Nanobody substitutions against a clostridial DUF1858 protein

The target is a DUF1858 domain-containing protein from Clostridia.

Target sequence: MLIQSNMTLLSIVGEYPQTESVFREYDDVVGDCLLCKNLFDTVEFVSKEYPIDEEDLLCKLNEAVEKDVPQDF

Starting nanobody, numbered sequentially along the chain: QVQLVESGGGLVQAGGSLRLSCAASGINLADANNGWYRQAPGKERELVAGIYKEDGRTYYADSVKGRFTISRDNAKNTVYLQMNSLKPEDTAVYYCAAVDVGFRLKIYWGQGTQVTVSS

Predicted starting complex, target first:
């Protein structure tokens, strides 16, 4: 897996800009802007701090990175 | 136009100190989360230190805790990294980053400043 639980939110969105929309899905659960308040925190930390399922978040993040499927023309 | 300019790098002996500066124009650093990254040859870029916009809370990588201090001077629109007790493994190009999360996330990078720690 490209994205792991010990990576910070900043390193994830900086390397993979498409993951921003995944993190924003959790803003309602957090009740705030997750990227604003936890930018330097790890996926593991935010999953313990908030009612966020770590495995579900990692799955969504890695799916977002892996969705670029080339099409032949 | 946003511009981040790093300065303060150089050659220093192990155990020495350096203070890096990141002066910004075109963006108010107080409105962004600010960070320092470093990249040594053949290695991935590593987040070294960060400071949050909203509460000024700080982050440090384990490798630099107790030795490095990030700070911000809003009047000068400048972020600093004080580096004490430098080790050869701290040798890298150091980059300032400003992260405007806002409605759409934007990351601004400086051009970097070289830090070389000799043993």
């Amino acid at each position: 897996m490209l994205i792991q639980s010990n990576m910070t939110l900043l390193s994830i969105v900086g390397e993979y800009p498409q993951t921003e929309s995944v993190f924003r899905e959790y803003d309602d659960v957090v009740g705030d802007c997750l990227l604003c308040k936890n930018l330097f925190d790890t996926v593991e930390f935010v999953s313990k701090e908030y009612p966020i399922d770590e495995e579900d978040l990692l799955c969504k993040l890695n799916e977002a990175v892996e969705k670029d499927v080339p099409q032949d023309f | 136009q946003v511009q981040l300019v790093e300065s303060g790098g150089g050659l220093v002996q192990a155990g020495g100190s350096l203070r890096l500066s990141c002066a910004a124009s075109g963006i108010n650093l107080a409105d962004a989360n600010n960070g320092w990254y470093r990249q040594a040859p053949g290695k991935e870029r590593e987040l070294v230190a960060g400071i949050y916009k909203e509460d000024g809370r700080t982050y440090y990588a384990d490798s630099v805790k107790g030795r490095f201090t990030i700070s911000r001077d809003n009047a000068k629109n400048t972020v600093y990294l004080q580096m004490n007790s430098l080790k050869p493994e701290d040798t890298a190009v150091y980059y300032c980053a400003a992260v405007d999360v806002g409605f759409r996330l934007k990351i601004y990078w400086g051009q970097g400043t070289q830090v070389t720690v000799s043993s």

All structures and binding outcomes here are computational predictions, and none comes from an assay.

1. The first step makes V99I and G102R in the binder's CDR3. V99 rests on target L10 and L39, and the G102 backbone hydrogen-bonds to target R24. Relative to the starting nanobody, the pair is predicted to favor complex formation, and this variant becomes the parent sequence. I99 also reaches target F40, while R102 loses the R24 bond and binder F103 gains one. Fuller hydrophobic packing may help, though neither substitution is tested alone.

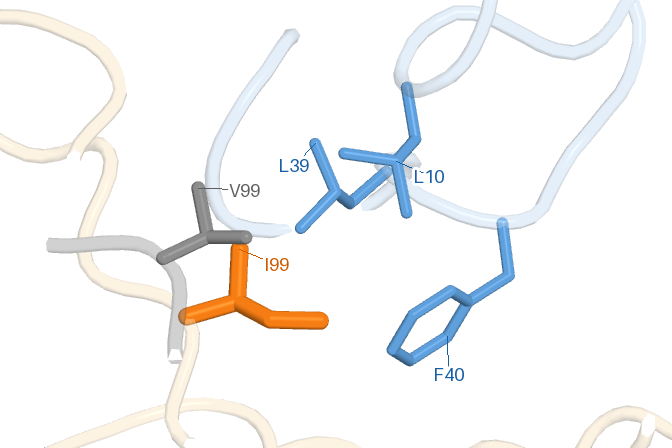
V99I beside target L10, L39 and F40, with the old side chain gray, the new one orange and target residues blue. Throughout, dashed lines are the polar contacts of just the one model drawn; the discussion ignores those that don't recur across predictions.

2. V101M changes a CDR3 valine that lies against target L35, C36 and L39 and bonds through its backbone to target R24. For this variant, predicted binding deteriorates sharply. Methionine keeps the packing partners but loses the hydrogen bond, perhaps because its longer side chain displaces the loop.

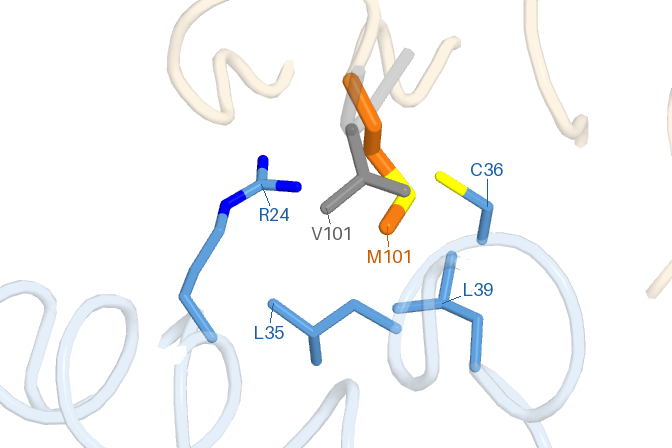
V101M with target R24, L35, C36 and L39.

3. This step combines R57K, Y59F, V101P and I107F. Binder R57 bonds to the target's K37 backbone and D41, Y59 touches target F40, V101 bonds to target R24, and I107 grazes target L10. As a result of these substitutions, computed affinity decreases greatly. No reliable binding pose emerges. Proline could distort CDR3, but the four effects cannot be separated.

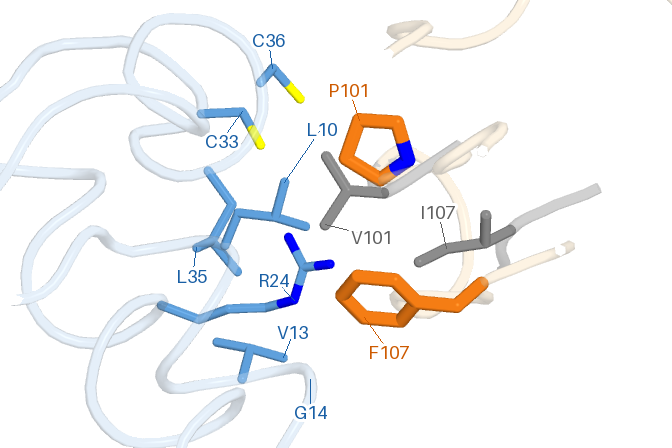
V101P and I107F with target L10, R24, L35 and C36.

4. G50R and Y52A alter CDR2, where G50 lies at the edge of target F40 and Y52 covers target K37 through F40, hydrogen-bonding to that loop's backbone and to target D41. Relative to the parent sequence, the pair is predicted to strongly disfavor complex formation. The binder cannot be placed with confidence. Losing the tyrosine's network and crowding position 50 are both plausible causes.

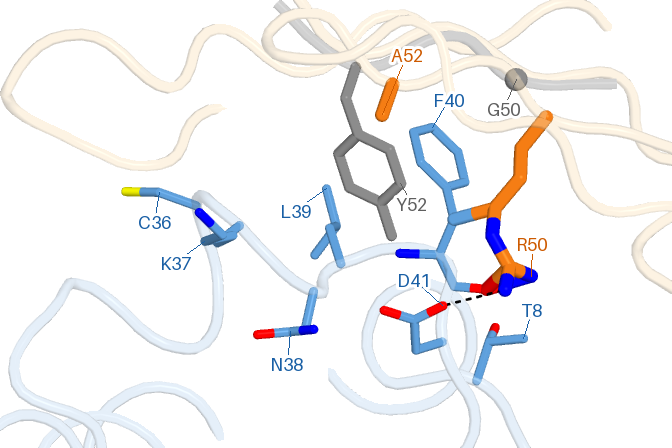
Y52A and G50R with target T8 and C36 through D41.

5. G50V and R104N replace two peripheral residues: G50 brushes target F40, and R104 brushes target E20 and R24. For this variant, binding is expected to deteriorate severely. The pose is uncertain, so contacts offer no explanation, although position 50 may have little room for a side chain.

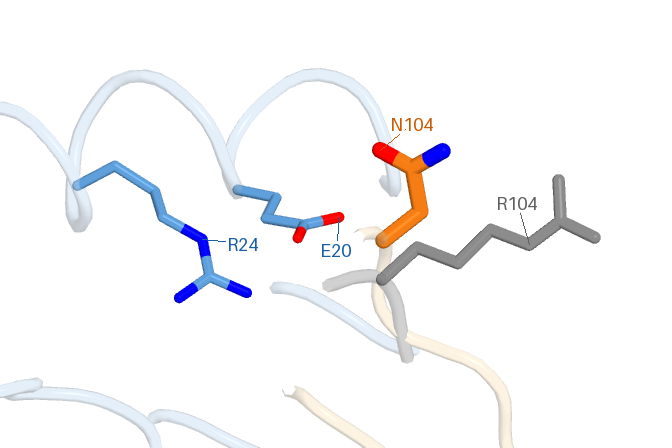
R104N with target E20 and R24.

6. R57N replaces the CDR2 arginine that hydrogen-bonds to the target K37 backbone and forms a salt bridge with target D41. With this substitution, predicted affinity decreases. N57 makes no lasting contact, and binder N33 and Y52 lose their bonds to target C36 and D41, respectively. The neutral asparagine is probably too short to hold this edge of the interface.

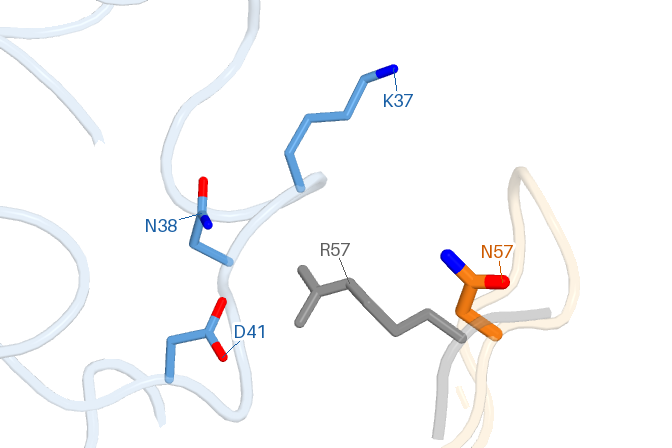
R57N with target K37, N38 and D41.

7. F103R and L105R put two arginines in CDR3, where the F103 backbone bonds to target R24 and L105 sits on target L10 and V13. Compared with the parent sequence, the modelled pair strongly disfavors complex formation. No dependable pose is found. A charge at position 105 likely suits that nonpolar patch poorly, though this step does not isolate it.

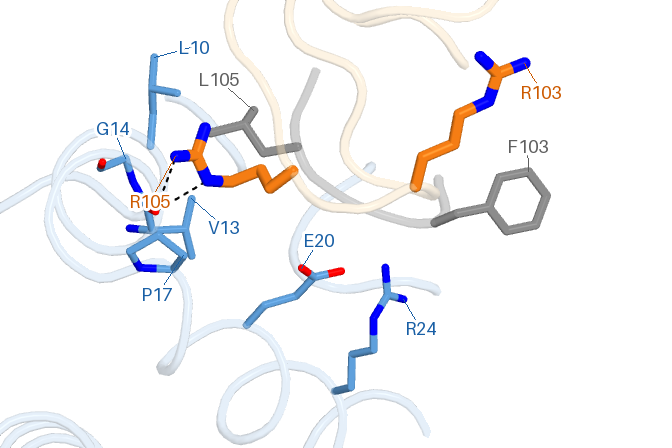
L105R and F103R with target L10, V13, E20 and R24.

8. R102P and F103Y change adjacent CDR3 residues. R102 lightly touches target R24 and C36, and F103 makes its backbone bond to R24. For this variant, computed binding deteriorates. The R24 bond moves to P102, and binder N33 loses its bond to target C36. Proline may reshape the loop, but these small shifts do not settle the cause.

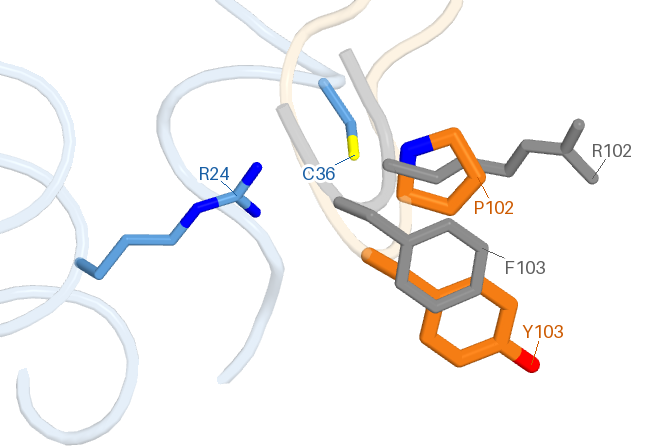
R102P and F103Y with target R24 and C36.

9. G50Q and F103L replace the glycine bordering target F40 and the phenylalanine whose backbone bonds to target R24. As a result, predicted affinity falls steeply, and the complex has no trustworthy geometry. All three variants that enlarge position 50 behave this way, which suggests crowding, though each carries a second substitution.

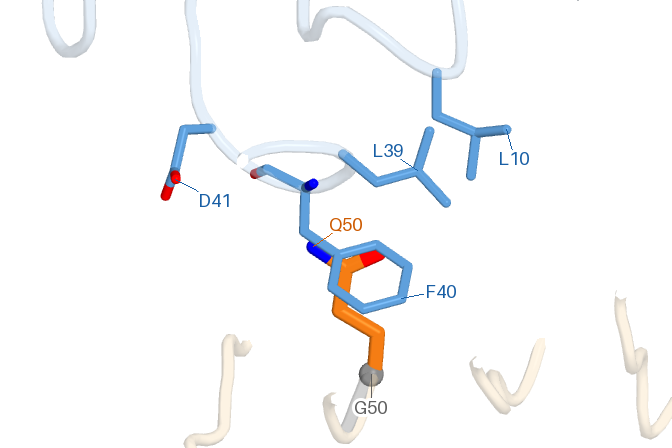
G50Q, laid onto the earlier design's pose, with target L10, L39, F40 and D41.

10. I99Y places an aromatic ring where the binder's isoleucine meets target L10, L39 and F40. Relative to the parent sequence, it is predicted to strongly disfavor complex formation. Tyrosine touches the same three residues, but binder F103 loses its bond to target R24. The ring may be too bulky, or its hydroxyl too polar, for this hydrophobic cluster.

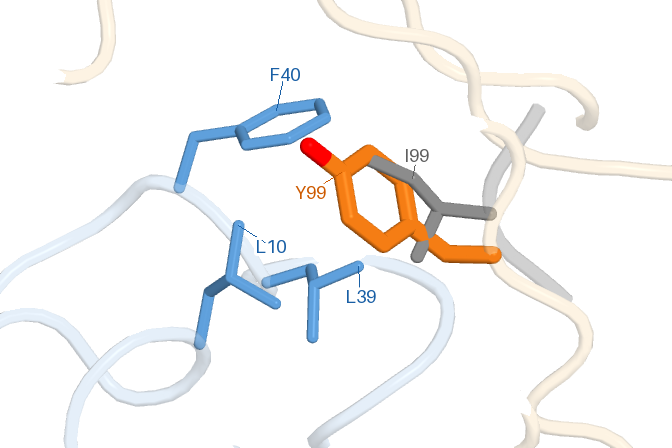
I99Y with target L10, L39 and F40.

11. Y52R and F103P change the tyrosine spanning target K37 through D41 and the residue bonded to target R24. For this variant, modelled binding deteriorates. R52 touches target F40 and bonds to the K37 backbone, which binder R57 releases, while P103 only grazes target R24. Arginine lacks the tyrosine's broad packing and its bonds to target L39, F40 and D41, which probably contributes.

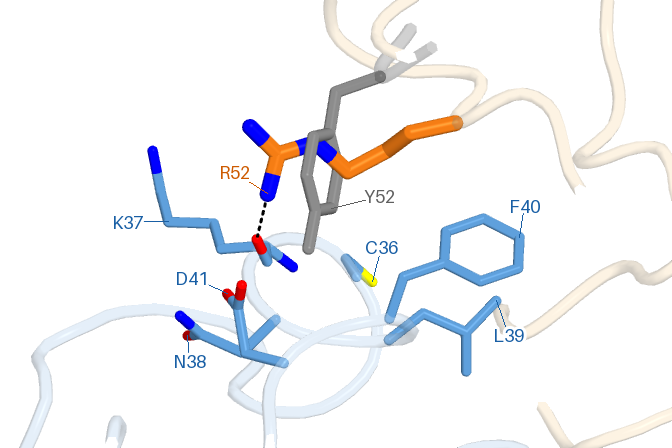
Y52R with target C36 through D41.

12. L105T and I107V shorten two CDR3 side chains: L105 lies on target L10 and V13, and I107 skims L10. With both substitutions, expected affinity decreases greatly. T105 gains hydrogen bonds to target E20 but leaves L10, and binder N33 and F103 lose their bonds to target C36 and R24. The new polar contacts apparently cannot make up for the lost packing and bonds.

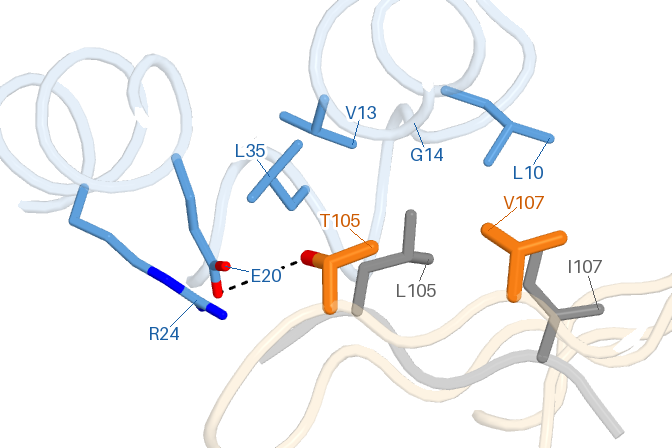
L105T and I107V with target L10, V13, G14 and E20.

13. Y59K and R104T replace the CDR2 ring against target F40 and an arginine near target E20 and R24. Against the parent sequence, the pair is computed to strongly disfavor complex formation. K59 still touches target F40 and adds a salt bridge to D41, while binder V101 loses target L39 and binder F103 loses its R24 bond. A salt bridge may be a poor exchange for aromatic packing here.

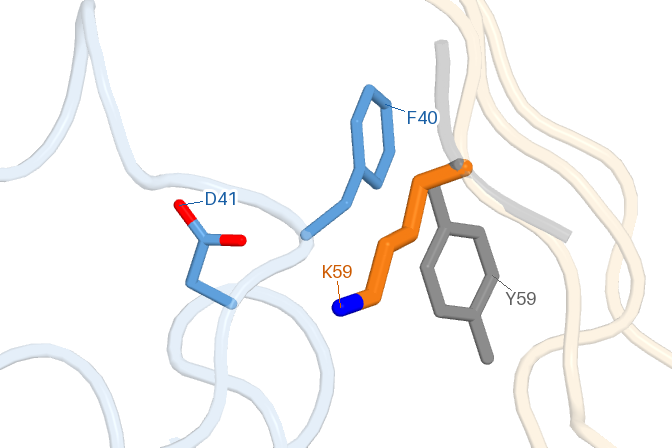
Y59K with target F40 and D41.

14. Y59L and R102K change the same tyrosine on target F40 and the arginine grazing target R24 and C36. For this variant, predicted binding deteriorates sharply. L59 keeps the F40 contact, K102 only brushes target R24, and binder N33 slips off target L39. These modest changes do not explain so large a drop.

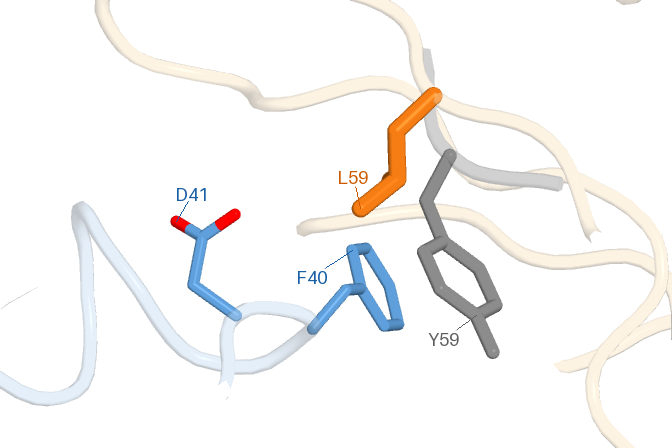
Y59L with target F40 and D41.

15. V101T and L105F alter two CDR3 packing sites, V101 on target L35, C36 and L39, and L105 on target L10 and V13. As a result, predicted affinity increases, and both substitutions enter the parent sequence. T101, similar to valine in shape, keeps its packing and its backbone bond to target R24, although binder F103 loses its own. F105 additionally covers target G14 and E20 and bonds to E20 through its backbone. The ring plausibly fills space over the helix glycine, but its contribution is not isolated.

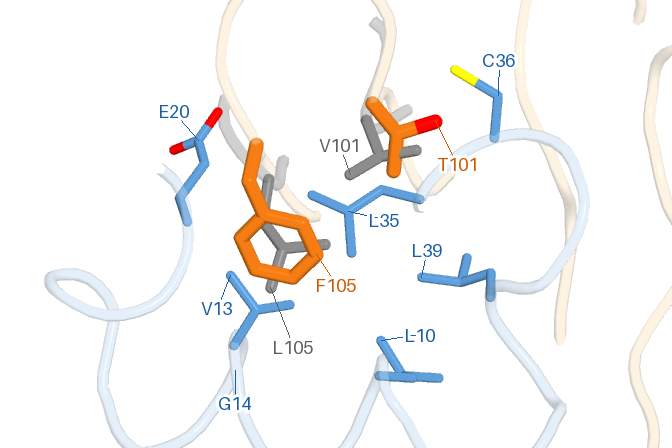
V101T and L105F with target L10, V13, G14, E20, L35, C36 and L39.

16. F103W and F105N replace two binder phenylalanines, the first just touching target E20 and R24 and the second covering target L10, V13, G14 and E20. Relative to the parent sequence, the pair is predicted to strongly disfavor complex formation. No convincing pose remains. As in steps 7 and 12, a polar residue at position 105 is the likely liability.

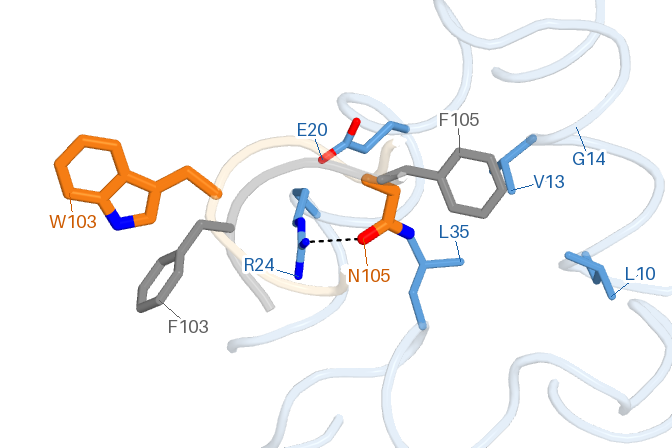
F105N and F103W with target L10, V13, G14, E20 and R24.

17. This step combines I51W, E54V, F103R and K106H. Binder I51 grazes target F40, E54 sits near the like charge of target D32, F103 brushes target E20 and R24, and K106 has no stable contact. For this variant, computed binding improves, and all four are carried forward. V54 rests on target C36, and binder R102 now packs there too and forms a salt bridge with target D32. The other three new residues contact the target little or not at all. Relief of charge repulsion may outweigh the loss of binder R57's salt bridge and binder N33's contacts with target C36 and F40.

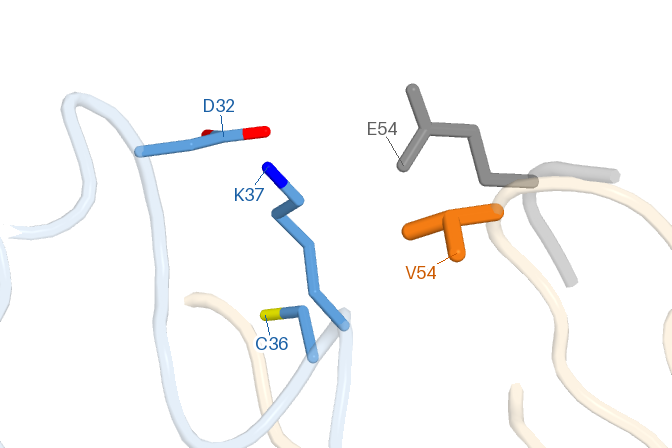
E54V with target D32, C36 and K37.

18. D100E lengthens an acidic CDR3 side chain that has no persistent target contact. With this substitution, predicted affinity increases, and it is kept. E100 makes no steady contact either, so the contacts do not explain the gain.

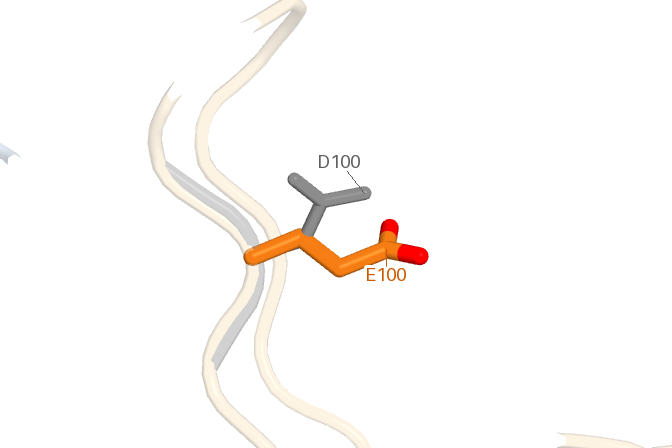
D100E, with no target residue close enough to be drawn.

The best design carries I51W, E54V, V99I, D100E, V101T, G102R, F103R, L105F and K106H, and is predicted to bind far better than the starting nanobody.

Final sequence: QVQLVESGGGLVQAGGSLRLSCAASGINLADANNGWYRQAPGKERELVAGWYKVDGRTYYADSVKGRFTISRDNAKNTVYLQMNSLKPEDTAVYYCAAIETRRRFHIYWGQGTQVTVSS

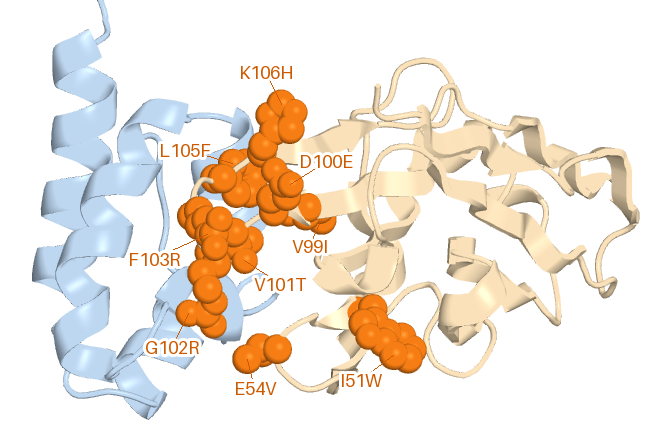
The final complex, with the target pale blue, the binder pale orange and side chains that differ from the start as orange spheres.

The predictions favor a binder that covers the target's hydrophobic L10, L39 and F40 and extends onto the neighboring helices. In CDR3, that means an aliphatic residue such as isoleucine at 99, a compact branched residue at 101, and a large hydrophobe such as phenylalanine at 105, over target V13 and G14. Backbone bonds to target E20 and R24 accompany this packing, and binder R102 pairs with target D32.

In CDR2, they favor Y52 along the target's K37 to D41 stretch, R57 reaching the K37 backbone, Y59 against target F40, and an uncharged residue at 54. They disfavor tyrosine at 99, methionine at 101 and asparagine at 57, each tested alone. Variants that enlarge G50, replace Y52 or Y59, or make 105 polar also fare poorly, though that evidence comes from combined substitutions, as does the case for V54, R102 and F105.